Mutations in a nanobody against an HPr family phosphocarrier protein

The target was a bacterial HPr family phosphocarrier protein: MKAKGQFTIKNELGLHFRAAAMVVRTLADFRAKVSISNGSTVADARSVLDLMTLAAAPGTKVTVEAEGDDAREAVEALGALIDRNFAE

The starting nanobody, numbered sequentially like the target, was: QVQLVETGGGLVQAGGSLRLSCAASGRDFEVYVMAWFRQAPGTEREFVALIDSDGDTDYADSVKGRFVISRDNDKNMAYLQMNSLKSEDTAIYYCGASQYYYEDLVRRREEYKYWGQGTQVTVSS

All structures and changes in binding described here were computed, and none was measured.

Trial 1 made Y102D in the binder's CDR3, and predicted affinity decreased. The tyrosine had rested against target M1, A3, R72 and E76 and hydrogen-bonded to E76. With aspartate, the binder could not be placed reliably on the target, suggesting that the starting loop depended on the ring or its hydroxyl.

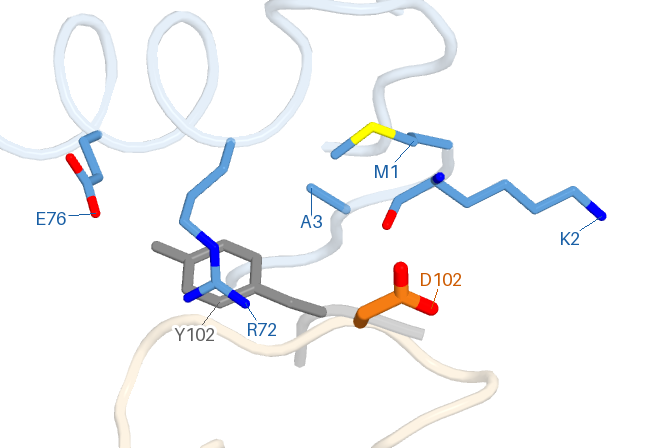
Y102D near target M1, A3, R72 and E76, with the old side chain gray, the new one orange and target residues blue. In every panel, a dashed line is a polar contact in that particular model; the text goes by what most predictions agree on, which may be fewer bonds.

Trial 2, E30Y+Y102D, also lowered predicted affinity relative to the starting sequence. Besides losing the CDR3 tyrosine, it removed the charge with which CDR1 residue E30 had formed a salt bridge to target K61. No dependable complex emerged, so the effect of Y30 itself remained unknown.

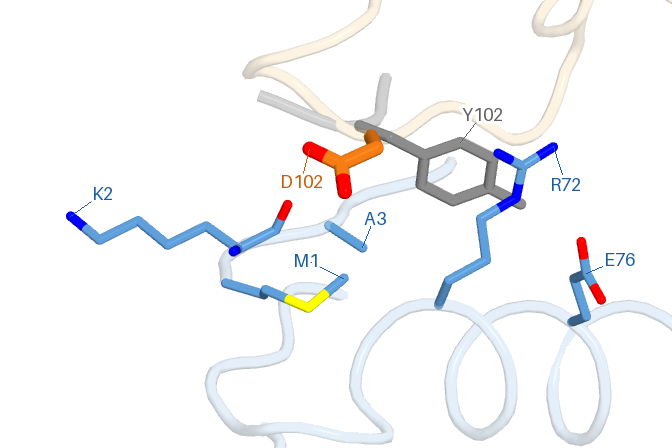
Y102D beside target M1, K2, A3, R72 and E76.

In trial 3, S53R+E103T+L105I decreased predicted affinity. In CDR2, S53 had only grazed target Q6, and in CDR3, L105 had lightly touched target M1 and R72. Binder E103 had been more involved, lying against target K2 and sharing a backbone hydrogen bond with it. Threonine could in principle keep that bond, but the mutant's placement was too uncertain to assign a cause.

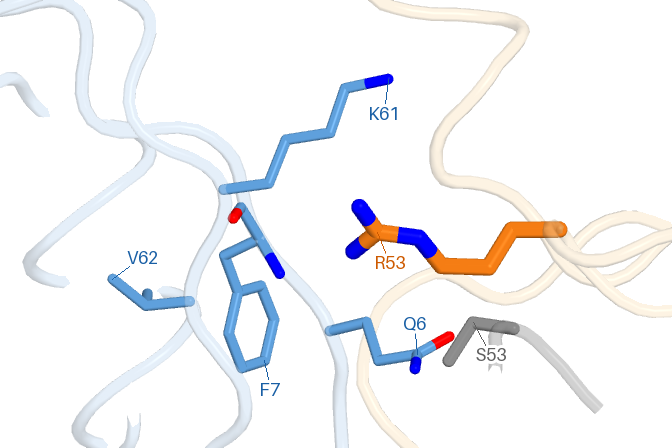
S53R with target Q6, F7, K61 and V62.

Trial 4, E111S, left predicted affinity about the same. The CDR3 glutamate had formed a salt bridge with target R72, whereas serine made no lasting contact, and binder Y102 also lost its packing against target M1. Neither interaction appeared to contribute much. The mutation was not kept.

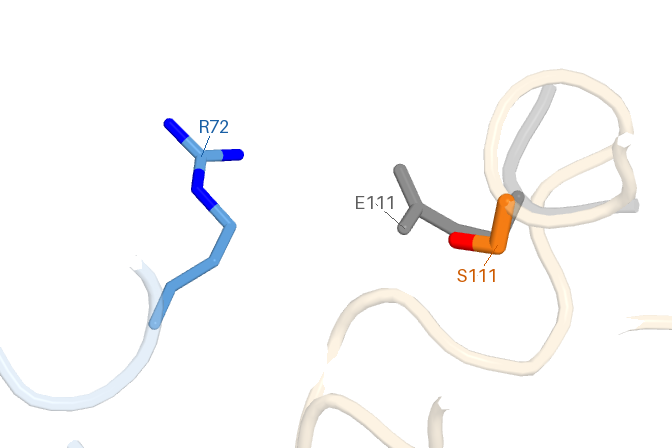
E111S and target R72.

Trial 5 combined Y101I+Y102R+E103W, and predicted affinity fell. Binder Y101 and E103 had made backbone hydrogen bonds to K4 and K2 on a target strand, with Y102 between them reaching the target helix. The mutant had no well-defined binding mode. An arginine near target R72 or the bulk of tryptophan might have disturbed this stretch, but the effects could not be separated.

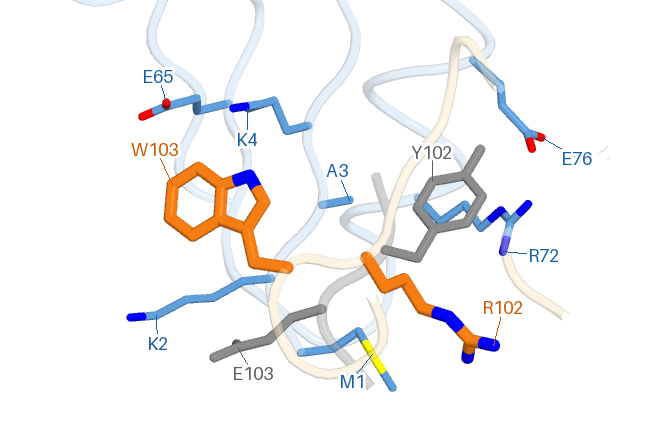
Y102R and E103W among target K2, K4, E65, R72 and E76.

With Q99L+Y100L in trial 6, predicted affinity decreased. Both original CDR3 residues had leaned on target F7, and Y100 had also met target V75 and E76. The leucines yielded no trustworthy arrangement, so hydrophobic character alone was apparently not enough for this partly nonpolar patch.

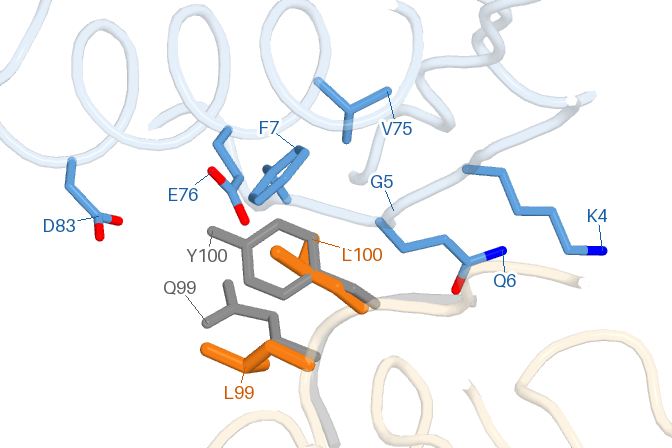
Q99L and Y100L near target F7, V75, E76 and D83.

Trial 7 introduced V31E+Q99R, and predicted affinity increased. In CDR1, V31 had simply rested on target Q6. Glutamate kept that contact, reached target F7 and hydrogen-bonded to both the backbone and side chain of target T8. Binder R99 lay against F7 as the glutamine had, and added a salt bridge to target D83. Both side chains offer a carbon stem for packing and a charged tip for polar partners, which probably suited this site, although neither was tested alone. This design became the parent sequence.

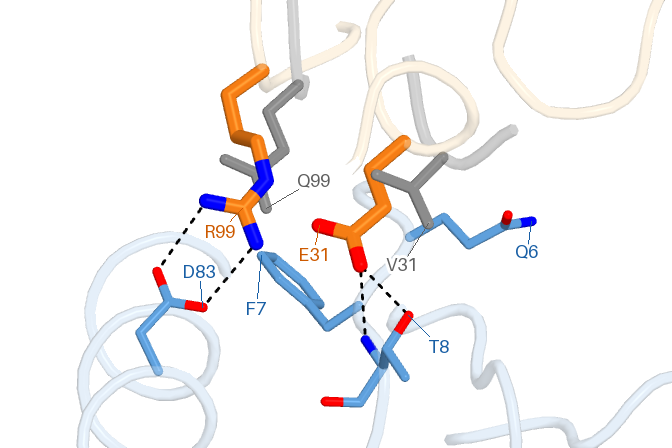
V31E and Q99R with target Q6, F7, T8 and D83.

Trial 8, Y102L+E103D, reduced predicted affinity against the new parent sequence. Leucine could not reproduce the hydrogen bond from binder Y102 to target E76, and aspartate offered less side chain than E103 to lay against target K2. Either loss might have mattered, but the model did not settle on a complex that could show it.

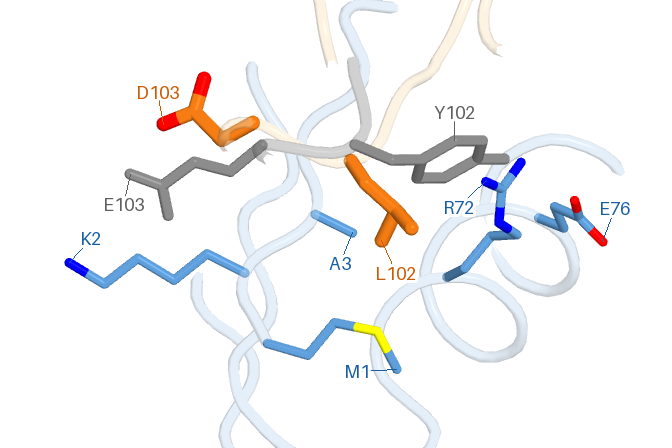
Y102L and E103D near target K2, A3, R72 and E76.

Trial 9 applied Y102D alone to this parent sequence, and predicted affinity again decreased. The tyrosine had still been packed against target A3, R72 and E76, and its replacement left the binder's position uncertain. The contacts added by binder E31 and R99 evidently did not compensate.

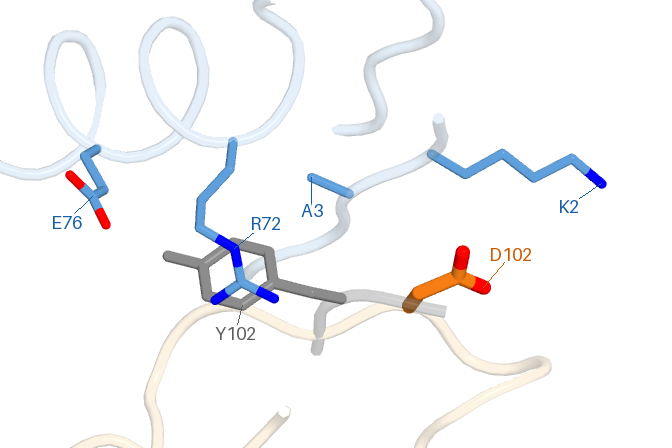
Y102D with target K2, A3, R72 and E76.

In trial 10, D28E+Y101T brought a decrease in predicted affinity. CDR1 residue D28 had formed a salt bridge with K10 in a target loop, while binder Y101 had both packed and paired backbones with target K4. No reliable structure was obtained. Since glutamate preserved the charge, losing the ring seemed the likelier cause, though the trial did not isolate it.

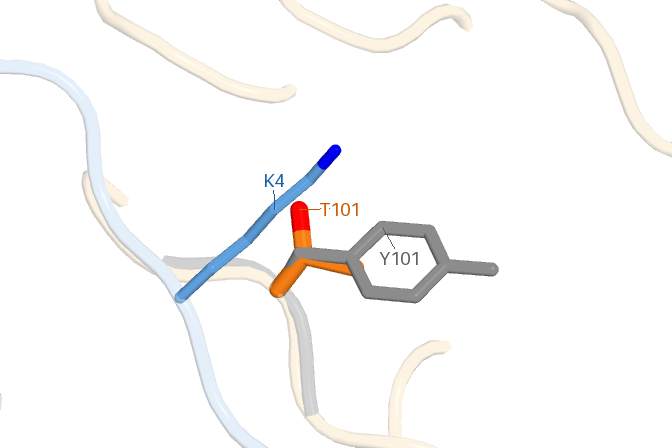
Y101T beside target K4.

Trial 11, D52N+L105A, produced essentially no change in predicted affinity. In CDR2, the salt bridge from D52 to target K4 dwindled to a faint contact with asparagine, and neighboring D54 lost a hydrogen bond to target Q6. Binder A105 no longer brushed target M1 and R72 as leucine had. These interactions looked dispensable, and the parent sequence was retained.

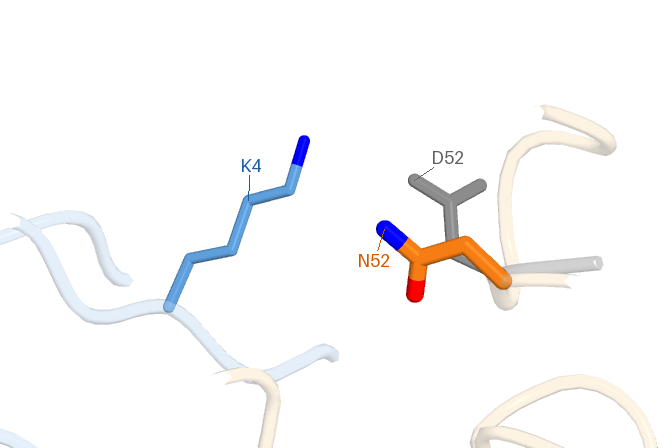
D52N beside target K4.

Trial 12 made D52N+D54N+Y100H, and predicted affinity dropped. Both CDR2 aspartates gave up their salt bridges to target K4, although N54 still hydrogen-bonded to target Q6. Binder H100 stayed on target V75 and E76 but exchanged F7 for R72. Its neighbors shifted too: Y102 left target E76 and bonded to the backbone of R72, while E103 moved its packing from target K2 to K4 and formed a salt bridge there. The lost negative charge, the rearranged CDR3 or both could have been responsible.

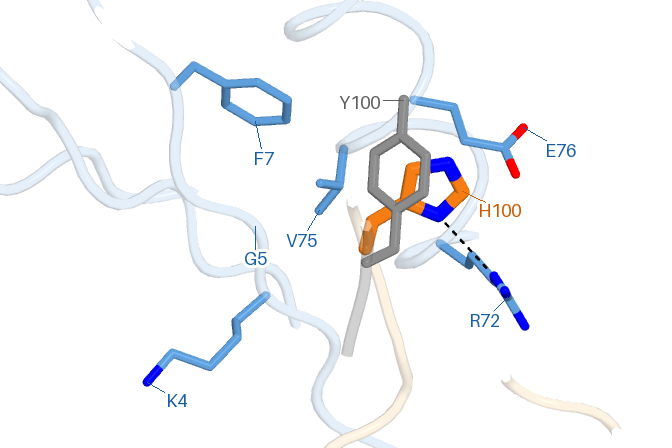
Y100H among target F7, R72, V75 and E76.

Trial 13 made V33I+Y100V+Y102D, and predicted affinity rose. Binder V100 kept the tyrosine's packing on target V75 and E76 but not on F7. Binder D102 lay against target R72, without the former contacts to A3 and E76. CDR1 position 33 had no persistent target contact before or after. The thinner set of contacts did not explain the gain.

Y102D had been unfavorable whenever V33 and Y100 were present, so its effect seemed to depend on its surroundings. Perhaps a smaller residue at 100, or indirect support from I33, let the aspartate settle near the target's basic side chains. All three mutations passed into the parent sequence.

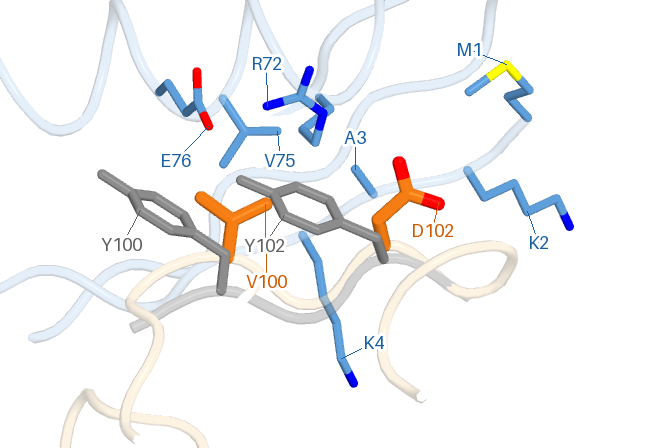
Y100V and Y102D near target K2, A3, R72, V75 and E76.

Trial 14, Y101E+L105V, decreased predicted affinity. Binder E101 preserved the backbone bond and packing with target K4, but formed no salt bridge despite its opposite charge. Binder V105 lost the leucine's slight contact with target R72, and V100 replaced D102 against that arginine. This shift or the missing ring at 101 may have been costly, but the contacts gave no clear answer.

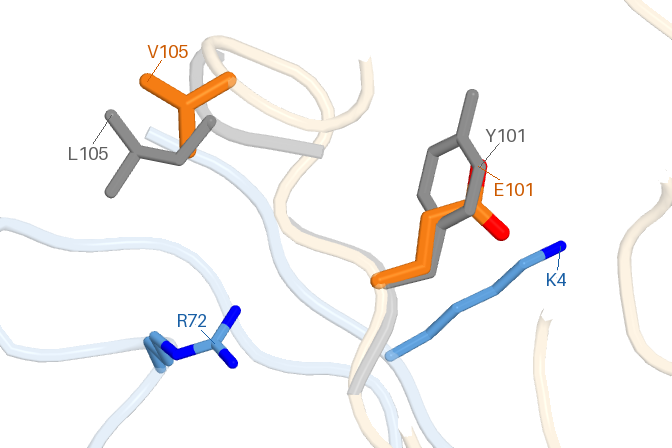
Y101E and L105V with target K4 and R72.

In trial 15, S53T produced a large increase in predicted affinity. Where serine had only skimmed target Q6, threonine hydrogen-bonded to it. The surrounding charges changed partners: binder D54 moved its salt bridge from target K4 to K61, taking over from binder E30, and binder E103 paired with K4. Binder D102 gained packing on target K2, while E31 lost its bond to the side chain of target T8. Threonine's extra methyl group may have held the hydroxyl toward Q6 and favored this wider adjustment. The mutation joined the parent sequence.

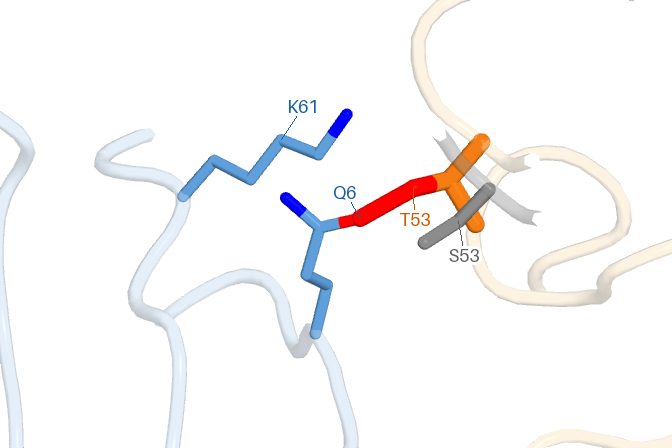
S53T with target Q6 and K61.

In trial 16, T53Q caused a large decrease in predicted affinity. Glutamine made only glancing contact with target G5 and Q6, and the hydrogen bond disappeared. So did the salt bridges from binder D54 to target K61 and binder E103 to target K4, along with the packing of binder D102 on target K2. Binder E31 regained its side-chain bond to target T8, and E103 its backbone bond and packing with K2, without making up the difference. Being polar was apparently insufficient at 53, where glutamine was probably too long and flexible.

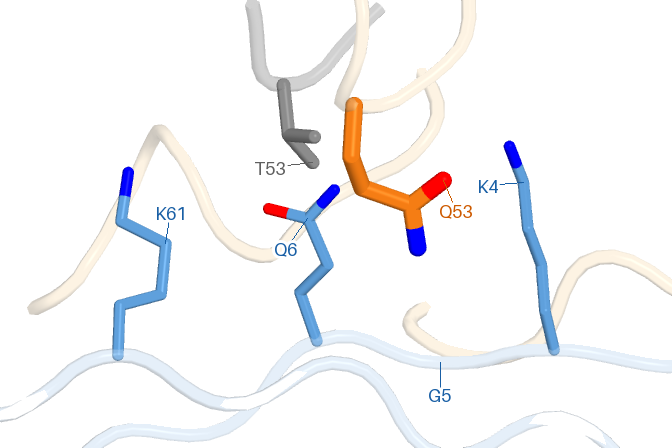
T53Q near target K4, G5, Q6 and K61.

The best design came from trial 15 and carried V31E+V33I+S53T+Q99R+Y100V+Y102D. Its interface was modelled with confidence, and its predicted affinity was far above that of the starting nanobody.

Its sequence was: QVQLVETGGGLVQAGGSLRLSCAASGRDFEEYIMAWFRQAPGTEREFVALIDTDGDTDYADSVKGRFVISRDNDKNMAYLQMNSLKSEDTAIYYCGASRVYDEDLVRRREEYKYWGQGTQVTVSS

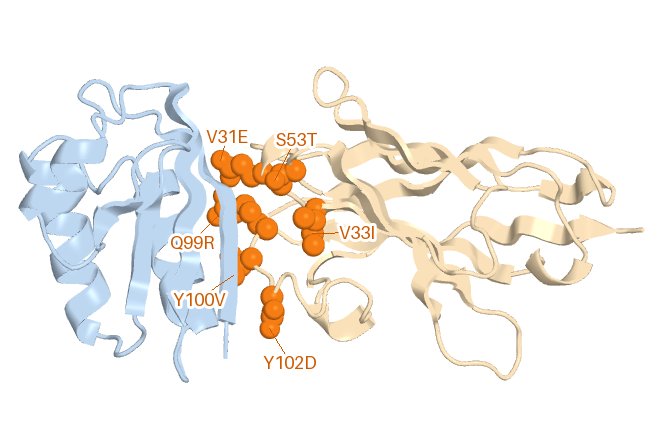
The whole final complex, with the target pale blue, the binder pale orange and side chains that differ from the start as orange spheres.

Overall, the predictions favored a binder that met the target's lysine-rich strands with acidic side chains and well-placed hydrogen bonds. The clearest preference was at binder position 53, where threonine's short, branched side chain bonded to target Q6 and far outperformed serine and glutamine. Glutamate at 31 and arginine at 99 were favored as a pair, both packing on target F7 while reaching T8 and D83, respectively. In CDR3, a small hydrophobic valine at 100 against target V75 and E76 and an aspartate at 102 against target K2 were favored together with I33. Binder Y101 supplied a backbone bond to target K4, and every design that replaced it fared worse, though always with other mutations present.

In the final model, binder D28, D54, E103 and D104 paired with target K10, K61, K4 and K2, respectively. Not every salt bridge mattered, since those of binder D52 and E111 were removed from earlier parent sequences at little predicted cost. The predictions argued against a long side chain at 53, against replacing Y102 while V33 and Y100 remained, and against combinations that neutralized both CDR2 aspartates or replaced Y101 or E103.